Designing a minibinder against Mini-ribonuclease 3

A phenylalanine on one helix of Mini-ribonuclease 3, from Clostridia, is the landmark of this target site, and both helices of a 74-residue minibinder meet around its ring. Every structure and binding outcome here is a computed prediction, and none comes from an experiment.

Target sequence: MDYVPSVSRIITADVARQMNPLVLAFIGDSVQTLYVRTRLAAGASEKSGMLHIKVSREICATAQADAAENLLEQFTEQEKDIYMRARNSKTRSAAKNADIIDYHKASGFEAVIGYLYLTGEHERLHYLLTHTKGEL

Starting binder sequence: DDDDAIEVEAELMEAAEIFLRAYERHRNDPAAEELMEEFLEFADEFTYYRDQGDHEGMREAIADFVRDLERIVQ

In silico complex, binder last:
């Protein structure tokens, strides 16, 4: 069973590339969250509250930043452009410690996911969502 | 609990689709700026409820957002 959300082209690639990167990141966060929750719930492994902990570990900013680092060399030119635009976007809150780097990278990752979802790139979306941990 | 979280994310994605189609249709007129401002306000409100684990608040934010989109493009 493929738990990656089904996609149809909602907007064109040109529109998506011109979109506010915060919009792409916000949507991409939801796309990844839906994928992770559905996949882990289908595992039918948890009876207590462990499921939400496992979900949180997979989708937290540090995990998303790690996913971006694992996938960076595999991003297409367009994916890299989206990632960099979103990563370099000005945040509304100032972080005072090292996790600000993770927040920026996480926003970049989420924006790529949002871009692929909205433009109907199902095979790339599937690949990135299923390879977040890198090849070990 | 977990079923609610999955349902809310699906509802968010449906609302986002509504926003994007309206934004693309109207991107060359003044409504586009208003639609974007509404989305960004919604995103902040939704994130607040999500951080509280308040799925009812998240759903209310989605419903209000969709209603506001309809108002803007009438």

That phenylalanine is target F26. The binder's first helix runs from target L51 and R37, past L34 and S30, to M19 and L118. Its second helix lies over target V23 and F26 and forms a salt bridge with D29. Substitutions are always in the binder. Each mutant is compared with the parent, meaning the best design so far, which at first is the starting sequence.

Mutant 1. F to W at position 39 appears, in the model, to impair binding severely. In the parent, this second-helix phenylalanine rests against target V23 and F26. With tryptophan, no reliable placement of the binder emerges, so there are no new contacts to inspect. A reasonable inference is that the larger indole does not fit the available space. The parent keeps F39.

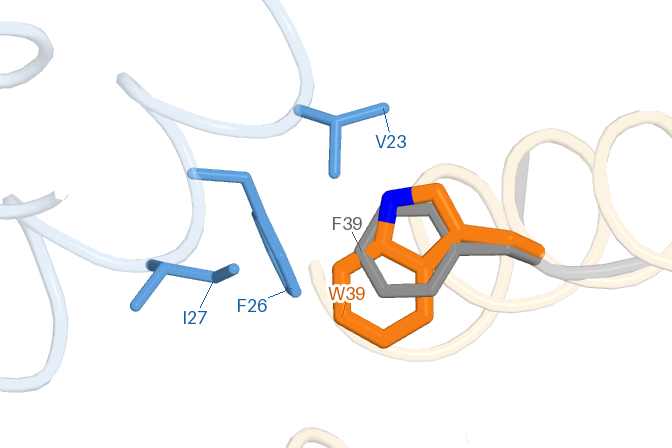
F to W at position 39 near target V23, F26 and I27, with the old side chain gray, the new one orange and target residues blue. Throughout, dashed lines are the polar contacts of just the one model drawn; the discussion ignores those that don't recur across predictions.

Mutant 2. Once D to M at position 2 is introduced, the predicted interaction strengthens. The aspartate, at the start of the first helix, touches only target L51. Methionine reaches target R37, L51 and H52 and hydrogen bonds through its backbone to S48. Nearby, binder A5 gains a backbone hydrogen bond to target R37, binder E9 a salt bridge to the same arginine, and binder I6 a contact with target T38. A longer nonpolar side chain probably helps seat this end of the helix. This mutant becomes the parent.

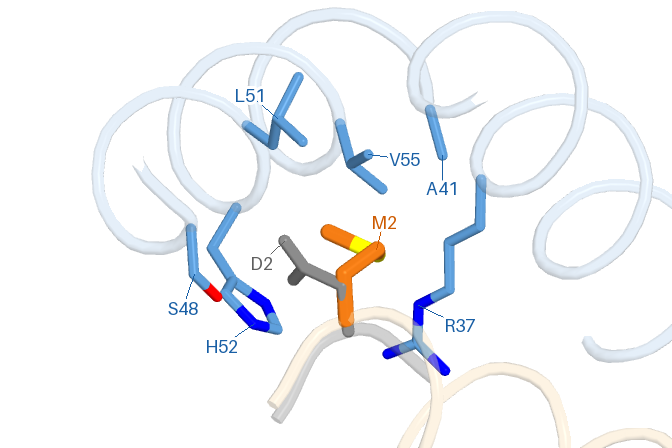
D to M at position 2, with target R37, S48, L51 and H52.

Mutant 3. Introducing E to K at position 9 is expected to lower binding sharply. The first-helix glutamate lies against target S30, T33 and L34, hydrogen bonds to S30 and pairs with R37. The lysine mutant has no dependable modelled arrangement. Charge reversal both removes a salt bridge and puts a cation near an arginine, and this mutant alone cannot separate the two effects. E9 stays.

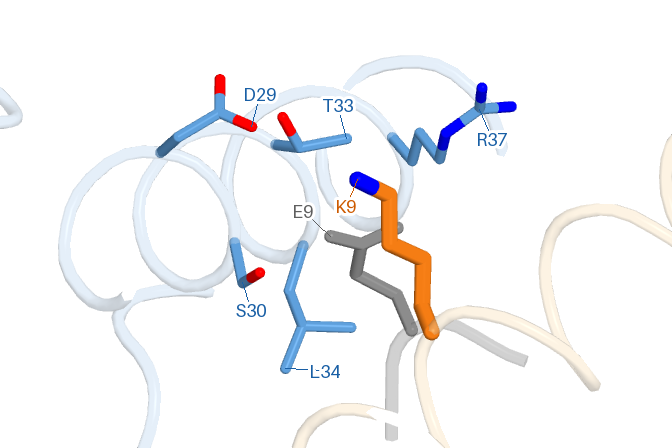
E to K at position 9, with target S30, T33, L34 and R37.

Mutant 4. For L to I at position 20, the predicted outcome is a gain of affinity. Leucine, late in the first helix, contacts target I10, M19, I27 and L118. Isoleucine keeps M19 and L118 and exchanges the others for I11. Meanwhile binder E17 leaves target I10, meets V7 and hydrogen bonds to both the side chain and backbone of S8. The two isomers are similarly hydrophobic, so the gain may come from shape, with the branch nearer the backbone permitting a better fit to this target loop. I20 is carried forward.

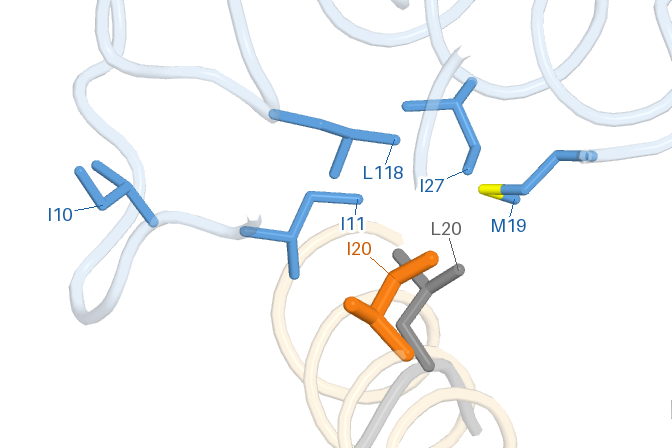
L to I at position 20, with target I10, I11, M19, I27 and L118.

Mutant 5. Here R to Q at position 21 is examined, and predicted binding is essentially unaffected. The first-helix arginine hydrogen bonds to the backbone of target R9 but also brings two positive charges close together. Glutamine still touches R9, with neither the bond nor the repulsion, so the two effects may cancel. Several nonpolar contacts elsewhere come and go. The parent is unchanged.

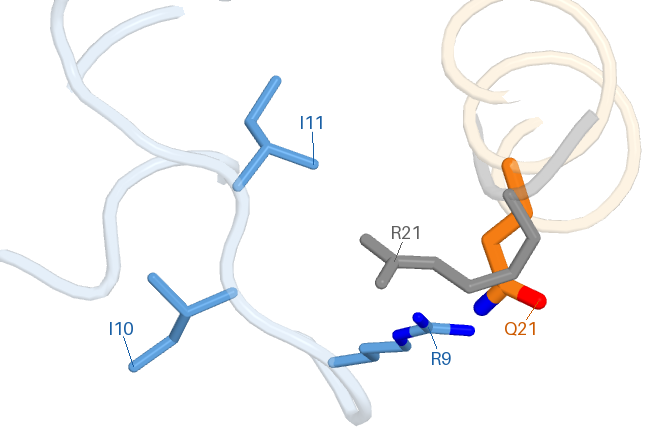
R to Q at position 21, beside target R9, I10 and I11.

Mutant 6. F to L at position 19 has no appreciable effect on computed binding. The first-helix phenylalanine leans on target V23, which the smaller leucine only grazes. Binder A16 gains a contact with target I27, while binder M36 loses one with target M19. The ring therefore seems dispensable, though replacing it brings no advantage, and F19 remains.

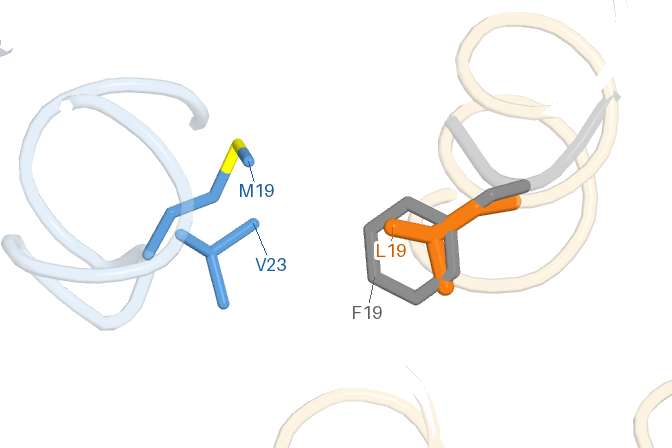
F to L at position 19, with target M19 and V23.

Mutant 7. Together, A to R at position 10, R to Q at position 21 and M to Q at position 36 appear to improve modelled binding. Binder R10 lies against target L34, which alanine scarcely reached, while binder Q21 only brushes target R9. On the second helix, methionine contacted target M19 and V23. Glutamine keeps M19, gives up V23, and meets N20 with a hydrogen bond to its backbone, a natural partner for an amide. The substitution at 21 made little difference alone, but none of the three can be singled out as the cause. All three enter the parent.

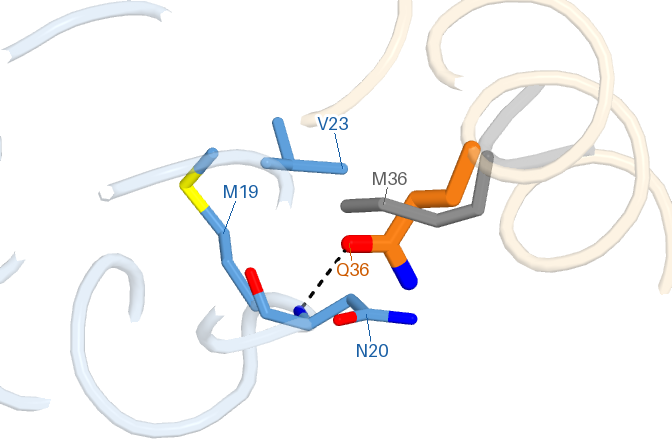
M to Q at position 36, with target M19, N20 and V23.

Mutant 8. Once E to M at position 9 is introduced, the predicted interaction persists nearly unaltered. Methionine retains the contacts with target S30, T33 and L34 but forms neither the hydrogen bond nor the salt bridge. Compare mutant 3: since losing the negative charge is tolerated, lysine's difficulty probably comes from adding a positive one near target R37. The parent retains E9.

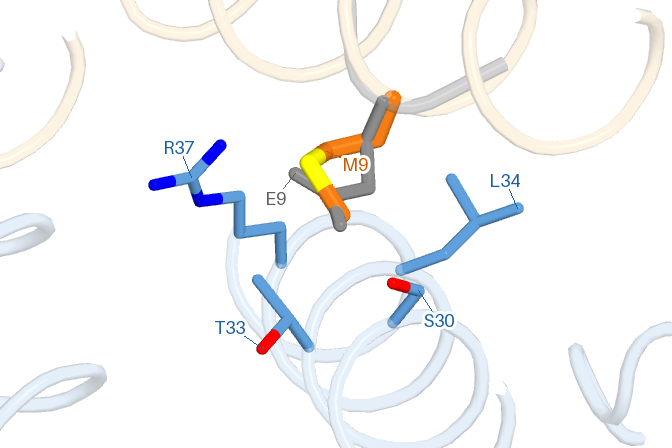
E to M at position 9, with target S30, T33, L34 and R37.

Mutant 9. Introducing A to V at position 43 is expected to leave binding intact. Both side chains touch target F26 from the second helix, and binder I20 picks up a contact with target I27. There seems to be room for two more methyl groups beside the ring, but little reward for adding them. A43 is kept.

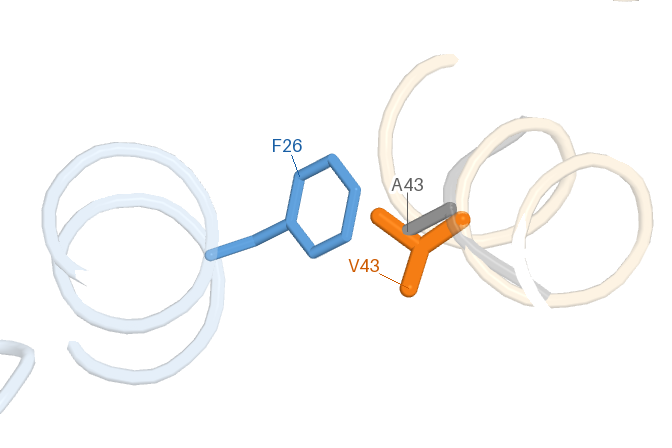
A to V at position 43, beside target F26.

Mutant 10. For F to A at position 39, the predicted outcome is no real change in affinity. Phenylalanine now contacts target V23, F26 and I27, whereas alanine reaches only V23. Binder F42 and I20 take up contacts with target F26 and I27 respectively, perhaps compensating, although binder A5 loses its hydrogen bond to target R37 and binder E9 leaves target S30. Taken with mutant 1, this suggests that the position tolerates less bulk far more readily than more. F39 stays.

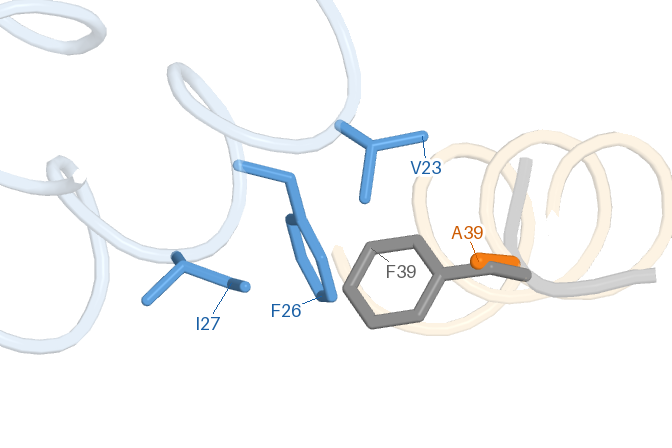
F to A at position 39, with target V23, F26 and I27.

Mutant 11. Here M to D at position 2, E to Q at position 9 and D to E at position 44 are examined together, and computed binding is largely unaffected. Binder D2 again touches only target L51, and binder A5 loses its hydrogen bond to target R37. Binder Q9 lacks the salt bridge but hydrogen bonds to the backbone of target S30. On the second helix, E44 preserves aspartate's salt bridge to target R92 and also lies against it. The contacts do not settle why undoing mutant 2 costs so little. Methionine's advantage may depend on context, or another substitution may offset its loss. None is adopted.

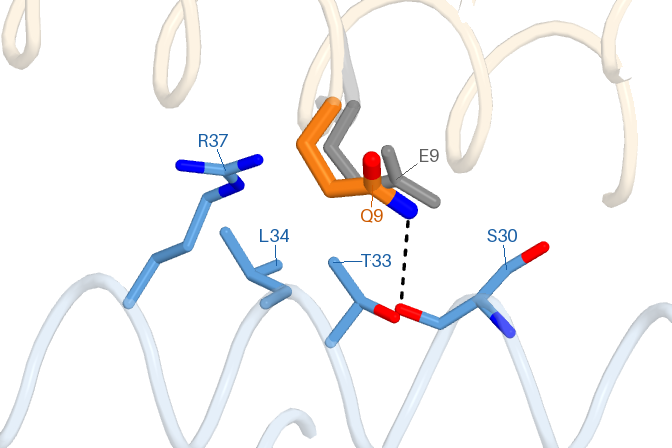
E to Q at position 9, with target S30, T33, L34 and R37.

Mutant 12. Combining A to S at position 5, E to R at position 9 and Q to R at position 36 greatly weakens predicted binding. The binder settles in a different orientation. Position 5 leaves target R37 and finds no lasting partner. Position 9 abandons its patch around target S30 for F26 and Y103, and position 36 moves from target M19 and N20 to I10. A cation at position 9 is a plausible cause, given mutant 3, but the other substitutions may contribute. The parent stands.

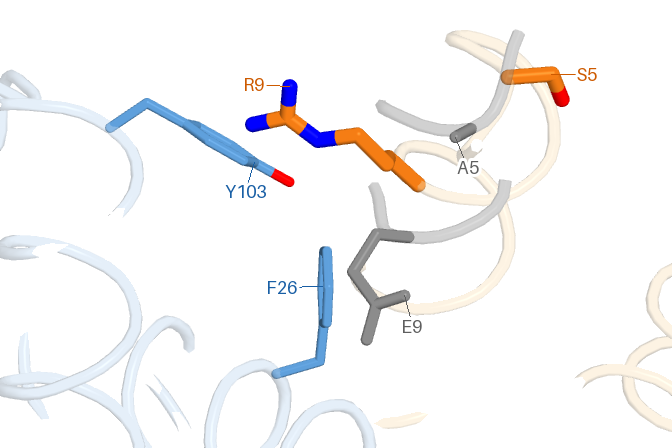
E to R at position 9 and A to S at position 5, with target F26 and Y103 and the old binder overlaid on the new pose.

Mutant 13. R to E at position 10 appears to have little effect on modelled binding. Both side chains lie against target L34. Opposite charges serve about equally, which suggests that this contact uses the carbon chain they share. Contrast position 9, where charge seems to matter. R10 remains.

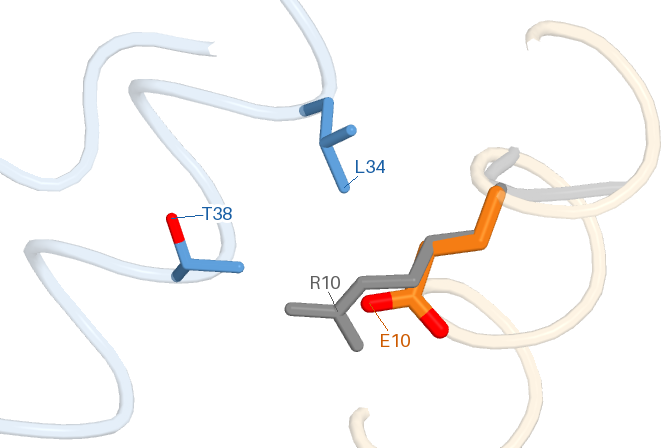
R to E at position 10, with target L34 and T38.

Mutant 14. Once M to I at position 2 is introduced, the predicted interaction holds at about the same strength. Isoleucine preserves the contacts with target R37, L51 and H52 and adds A41. This patch apparently accepts a straight or a branched nonpolar side chain, and an extra contact need not mean a better design. M2 is kept.

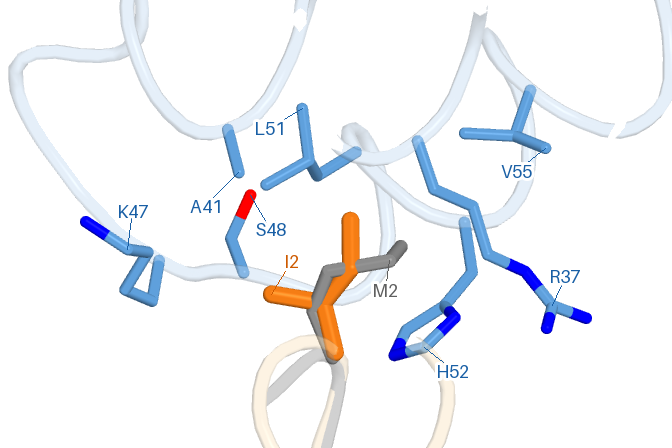
M to I at position 2, with target R37, A41, L51 and H52.

Mutant 15. Introducing L to A at position 40 is expected to leave binding much as it is. The second-helix leucine touches target L22, V23 and R92, while alanine maintains no contact. Elsewhere, binder Y23 gains a hydrogen bond to the backbone of target Q18, and binder E24 meets target V15. These gains may compensate, or the leucine may simply contribute little. L40 stays.

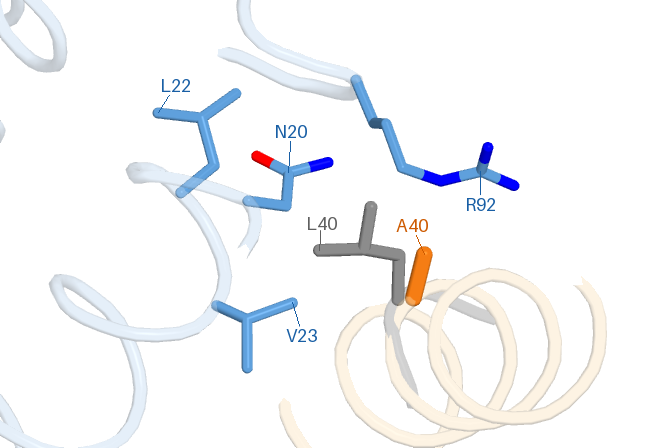
L to A at position 40, with target L22, V23 and R92.

Mutant 16. For D to K at position 44, the predicted outcome is almost no change in affinity. Aspartate's salt bridge to target R92 disappears, and lysine has no persistent target partner. Unlike at position 9, charge reversal is tolerated, perhaps because lysine can turn toward solvent and avoid the arginine. The parent keeps D44.

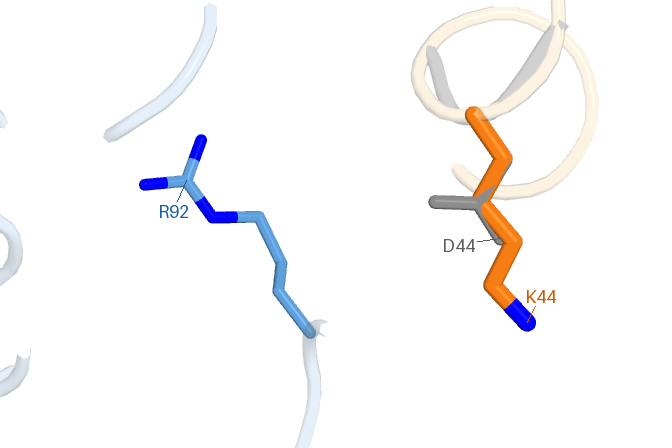
D to K at position 44, beside target R92.

The best design overall is mutant 7, with M2, R10, I20, Q21 and Q36 replacing the starting residues. It is predicted to bind far better than the starting design, and its interface is modelled with confidence.

Final binder sequence: DMDDAIEVERELMEAAEIFIQAYERHRNDPAAEELQEEFLEFADEFTYYRDQGDHEGMREAIADFVRDLERIVQ

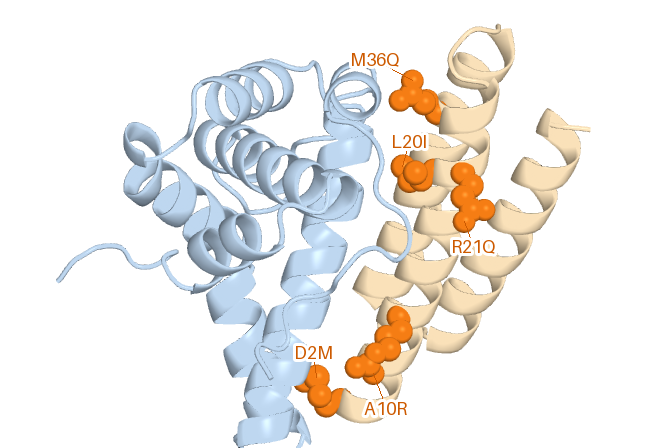
The final complex, with the target pale blue, the binder pale orange and side chains that differ from the start as orange spheres.

What does this target want from a binder? The predictions favor a first helix supported along its length. At position 2 they favor methionine or isoleucine against target R37, L51 and H52, although aspartate is tolerated in one combination. At position 20 they favor isoleucine over leucine against target I11, M19 and L118, with binder E17 hydrogen bonding to target S8. Between these ends, position 9 accepts glutamate, methionine or, in combination, glutamine, and position 10 accepts a long side chain of either charge against target L34.

The modelled interface also covers target F26 with nonpolar side chains at binder positions 12, 39, 43 and 46, and pairs binder R50 with target D29, though 12, 46 and 50 are untested. Glutamine at 36 offers a hydrogen bond to the backbone of target N20, but its benefit is seen only alongside R10 and Q21. The side chains at 19, 39, 40 and 44 each seem individually dispensable. What the predictions most strongly advise against is tryptophan at position 39 and a positive charge at position 9, beside target R37.